# Edits to a minibinder against DinB

The target is the bacterial damage-inducible protein DinB: MISPSYCQQMAAYNQHLNQQIIAVCHTLSQVELDRDRGAFFGSIQATLNHLYFGDRIWLGRFQRQPYHAPNLGHELFTQFAEYCQARQDCDDQILSWAHDLTDDWLSQDLEYHSPLYQQTIIRPQWFLVTHLFNHQTHHRGQITTLLSQLGLDVGVTDLPWVVSPLR

The starting binder has 76 residues: QAYNDGNLSDEELYKKVHEAMKAEEGELDYETVREYKVEIINSEKDEKVLKELAEFYGISLEGAKRLVKIVKMLRV

The site on DinB combines helical residues, including H50, F53, I57, W58 and H131, with loops around F40, L72 and P115 to Y117. Every structure here is computed, and every change in binding is predicted rather than measured. Each step edits the template, meaning the best design so far.

## Helices 4 and 1

Binder L74, in helix 4, rests against target L72, P115 and L116. How does L74W compare with the template in affinity?

It is predicted to outperform it and becomes the template. W74 keeps target P115 and L116 and trades L72 for F53, while the backbone of binder M73 gains a hydrogen bond to target H50. The larger ring probably fills this hydrophobic space better.

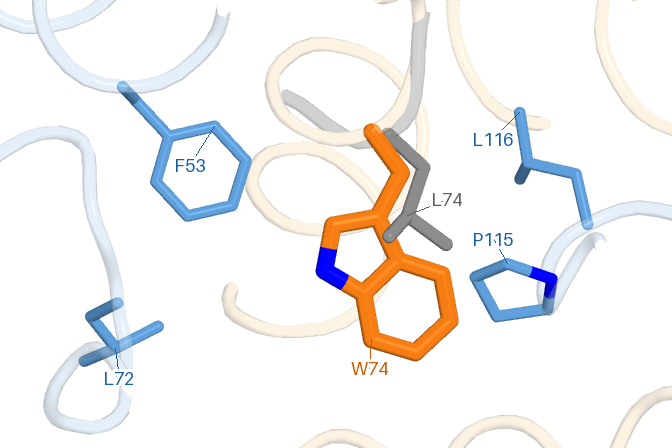
L74W beside target F53, L72, P115 and L116, with the old side chain gray, the new one orange and target residues blue. Here and below, any dashes link polar atoms that lie close in one sampled model; the text counts only contacts that most of the models share.

Binder D10, in helix 1, hydrogen-bonds to the backbone of target L72 and, through its own backbone, to target N71. Does D10Q strengthen or weaken the complex?

It greatly weakens the predicted complex and is dropped. No reliable pose emerges, so a need for aspartate's short reach or charge is only an inference.

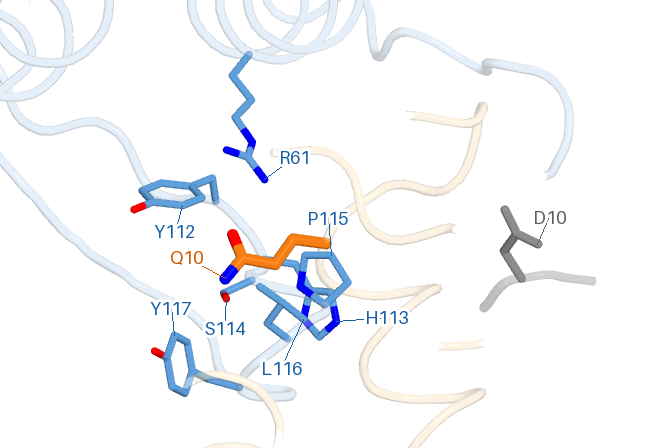
D10Q laid onto the template's pose, near target R61 and Y112 to Y117.

Binder Y14, also in helix 1, touches target P115 and L116 and hydrogen-bonds to the latter's backbone. Is Y14L favorable?

Yes, it is predicted to be, and it is kept. L14 touches only target P115; binder M73 gains target N49, and binder H18 loses target Y117. These contacts do not readily explain the gain.

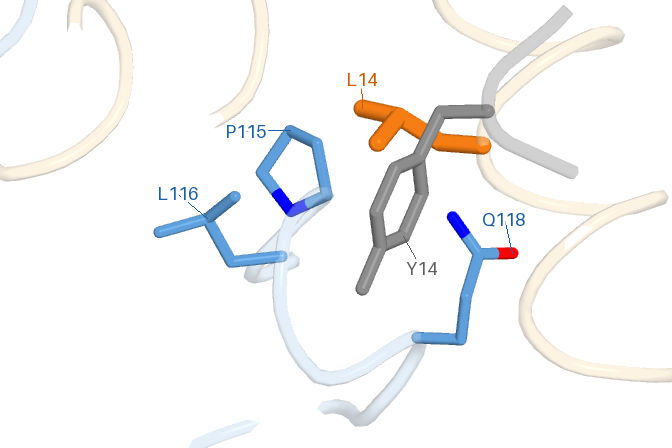
Y14L beside target P115, L116 and Q118.

## Around the target's P115 to Q118 stretch

Binder Y30, in helix 2, lies against target Y117. Would binding suffer with Y30L?

No, it is expected to hold steady, and the template keeps Y30. Leucine still meets target Y117, suggesting that this contact needs no aromatic partner.

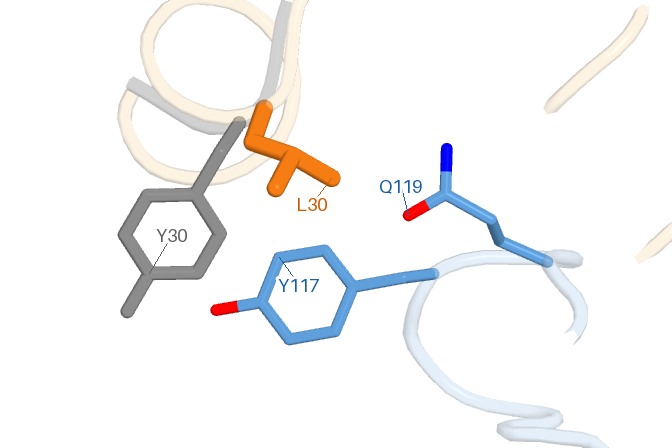
Y30L beside target Y117 and Q119.

Binder W74 now sits among target F53, I57, P115 and L116. How does the reversal W74L compare with the template?

Its predicted affinity falls short, so W74 stays. Leucine regains target L72 but misses F53 and I57, while binder D10 and M73 lose target N71 and N49, respectively. Tryptophan's reach again seems to matter.

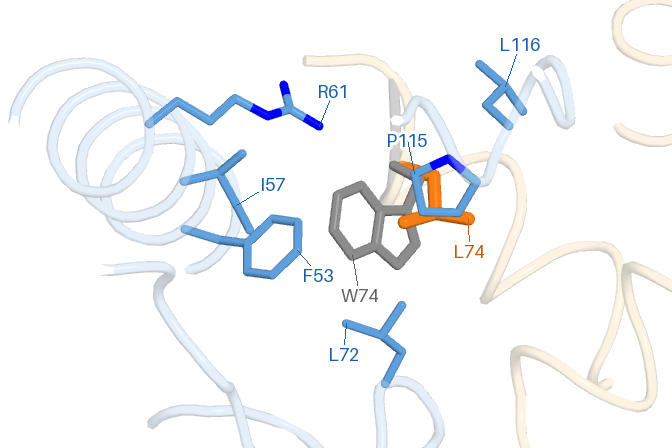
W74L among target F53, I57, L72, P115 and L116.

Binder H18, in helix 1, leans on target Q118. Does H18R strengthen or weaken the complex?

It weakens the modelled complex sharply and is dropped. Arginine adds a hydrogen bond to target Q118, but binder L14 loses target P115 and binder M73 loses target N49. The longer side chain may unsettle the surrounding fit.

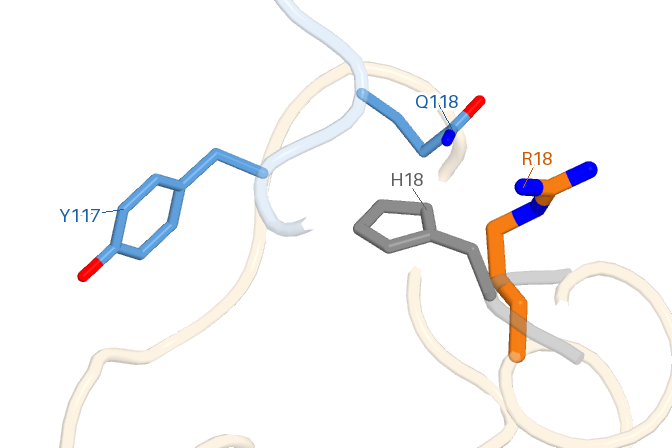
H18R beside target Y117 and Q118.

## Near the target's N71 and F40

Binder S9, in a loop, only grazes target N71. Is S9P favorable?

No, it is predicted to be highly unfavorable, and S9 stays. The variant has no dependable pose. Proline might disturb the backbone leading into helix 1, or serine's hydroxyl might be missed.

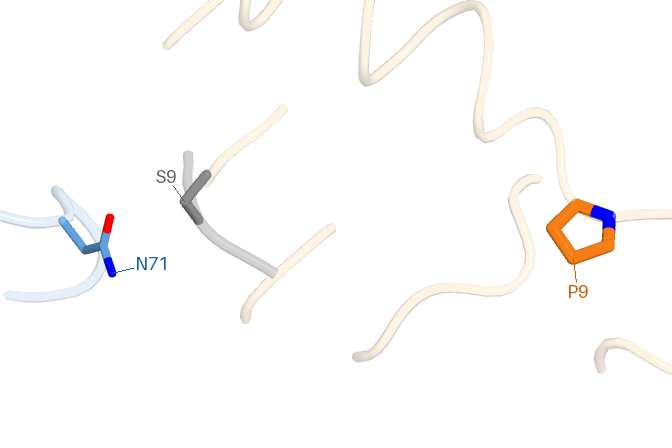
S9P laid onto the template's pose, beside target N71.

Binder K72, in helix 4, lies along target F40 and hydrogen-bonds to its backbone. Would binding suffer with K72E?

Yes, predicted binding suffers badly, so K72 stays. E72 merely brushes target F41 and H50, and binder I41 loses target F40. A likely reason is that glutamate cannot donate lysine's hydrogen bond to a backbone carbonyl.

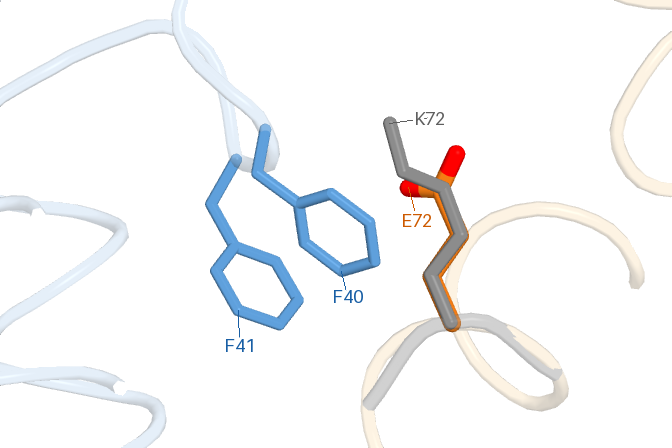
K72E beside target F40 and F41.

Binder R66, in helix 4, makes glancing contact with target N71 and G73. How does R66L compare with the template?

It falls far short in predicted affinity and is dropped. The variant cannot be placed reliably, and arginine's faint contacts do not explain so large a loss.

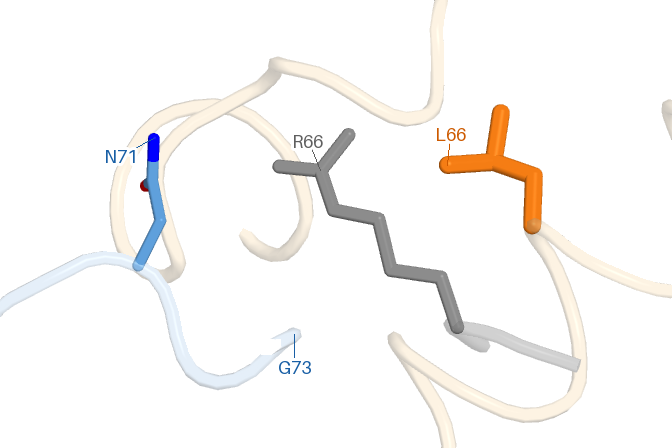
R66L laid onto the template's pose, beside target N71 and G73.

Binder S9 still skims target N71. Does S9D strengthen or weaken the complex?

It is predicted to weaken it greatly, again without a trustworthy pose, and S9 stays. Since both proline and aspartate fare poorly, this position may need a small, neutral, polar residue.

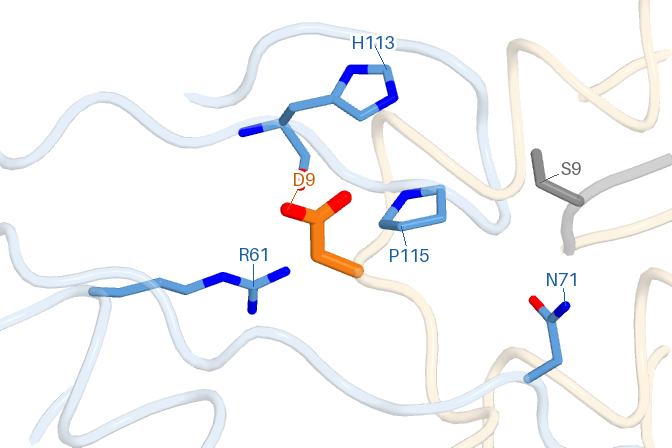
S9D laid onto the template's pose, near target R61, N71, H113 and P115.

## Helix 2 and the binder's tail

Binder K37, in helix 2, touches target L116 and hydrogen-bonds to its backbone. Is K37I favorable?

Yes, the prediction is favorable, and I37 joins the template. It gives up the hydrogen bond but nestles against target L116 and Y117. A branched hydrocarbon probably suits these side chains better than a charged group does.

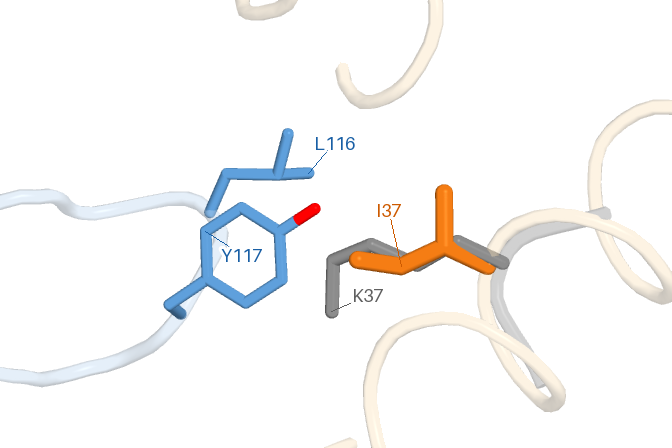
K37I beside target L116 and Y117.

Binder R34, in helix 2, grazes target Y117. The binder's terminal V76 contacts target F53, G54 and W58, and its backbone hydrogen-bonds to W58 and H131. Would binding suffer with R34W and V76Y together?

Yes, computed binding suffers severely, and neither is kept. W34 still only grazes target Y117, while Y76 loses valine's contacts and lies against target H50. Backbone hydrogen bonds vanish from binder M73 to target H50 and from binder R75 to target H50 and H135, although binder K69 gains a bond to the backbone of target G73. Tyrosine's bulk may dislodge the tail, but neither edit is tested alone.

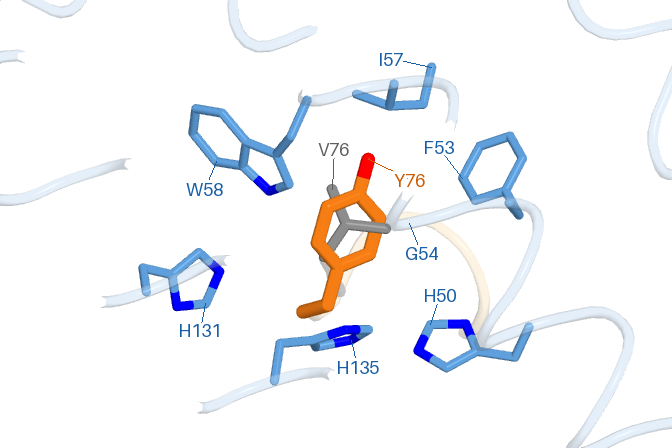
V76Y among target H50, F53, G54, W58, H131 and H135.

Binder Y30 still rests on target Y117. With I37 in place, how does Y30L compare with the template?

It matches it closely in predicted affinity, and Y30 stays. L30 touches target Q119 as well as Y117, apparently to no net benefit.

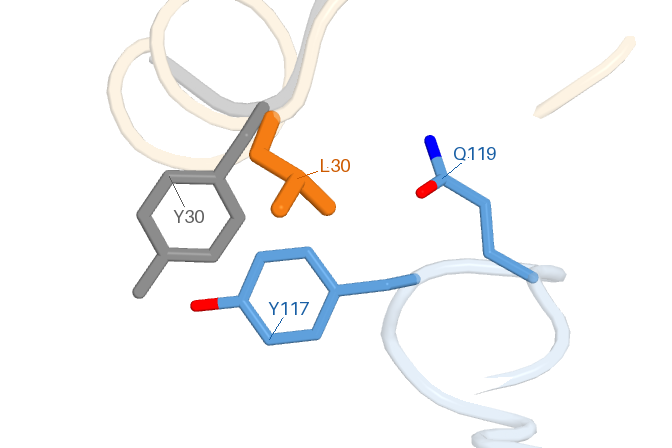
Y30L beside target Y117 and Q119.

Binder R34 hardly reaches target Y117. Does R34E strengthen or weaken the complex?

It is predicted to do neither and is not kept. E34 hydrogen-bonds to target Y117, while the backbone of binder R75 loses its bond to target H135. The changes may offset each other.

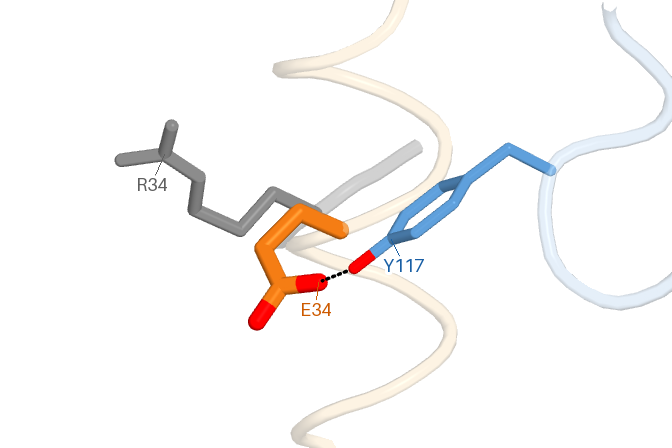
R34E beside target Y117.

Binder Y30 meets target Y117, and the backbone of binder R75, in the tail, hydrogen-bonds to target H50 and H135. Are Y30W and R75L favorable together?

Yes, predicted binding improves, and both enter the template. W30 spans target Y117 and I121. L75 preserves the backbone bonds and adds contact with target F40 and L116, while binder H18 gains a hydrogen bond to the backbone of target Y117. Broader hydrophobic contact is a plausible reason, though neither edit can be credited separately.

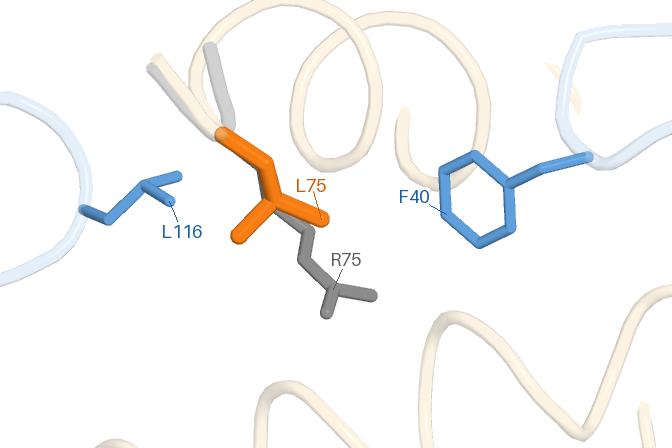
R75L beside target F40 and L116.

## The loop before helix 2, and helix 4

Binder L28, in a loop, lightly brushes target Y117 and Q119. Would binding suffer with L28F?

Yes, it is expected to suffer, so L28 stays. F28 makes no lasting contact with the target. The ring may fit the loop poorly, but the contacts leave the cause open.

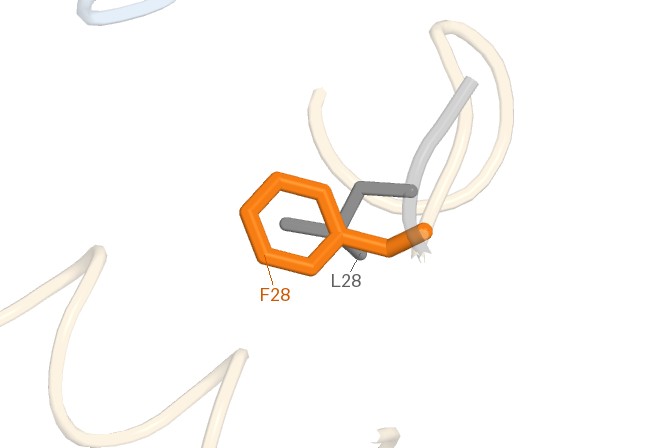
L28F, with no target residue close enough to be drawn.

In helix 4, binder K69 touches target H74 and forms a salt bridge with target E75, while binder K72 contacts target F40 and bonds to its backbone. How does the variant with K69T and K72M compare with the template?

Its predicted affinity falls far short, and both lysines stay. No reliable pose is found. Neither replacement offers lysine's charged amine, which probably matters, but the loss cannot be assigned to either edit.

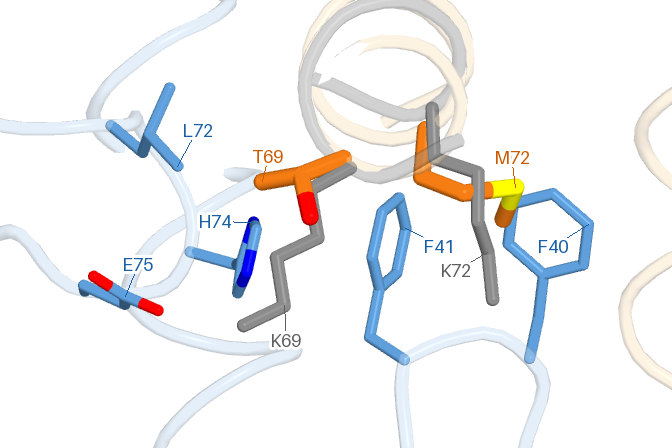
K69T and K72M laid onto the template's pose, near target F40, F41, L72, H74 and E75.

## The whole interface

The best design carries Y14L, Y30W, K37I, L74W and R75L, and is predicted to bind far better than the start, with a confidently modelled interface: QAYNDGNLSDEELLKKVHEAMKAEEGELDWETVREYIVEIINSEKDEKVLKELAEFYGISLEGAKRLVKIVKMWLV

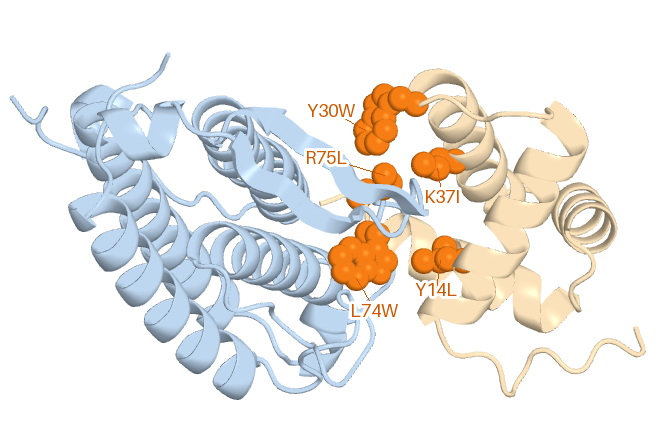
The final complex, with the target pale blue, the binder pale orange and side chains that differ from the start as orange spheres.

The predictions favor a binder anchored by helix 4 and its tail. Tryptophan at 74 reaches from target P115 and L116 to F53 and I57. Beside it, binder L75 and the compact V76 add hydrophobic contact while their backbones bond to target H50, H135, W58 and H131. Lysine is favored at 72 for the backbone of target F40, and binder K69 pairs with target E75, though its role is not isolated.

Along the target's P115 to Y117 loop, the predictions favor hydrophobic side chains: leucine at 14, isoleucine at 37 and, in combination with L75, tryptophan at 30. Histidine is preferred to arginine at 18.

They argue against a negative charge at 72, bulky rings at 34 and 76 together, and phenylalanine at 28. They also favor keeping binder S9, D10 and R66, where every replacement tried brings a large predicted loss, even though S9 and R66 scarcely meet the target.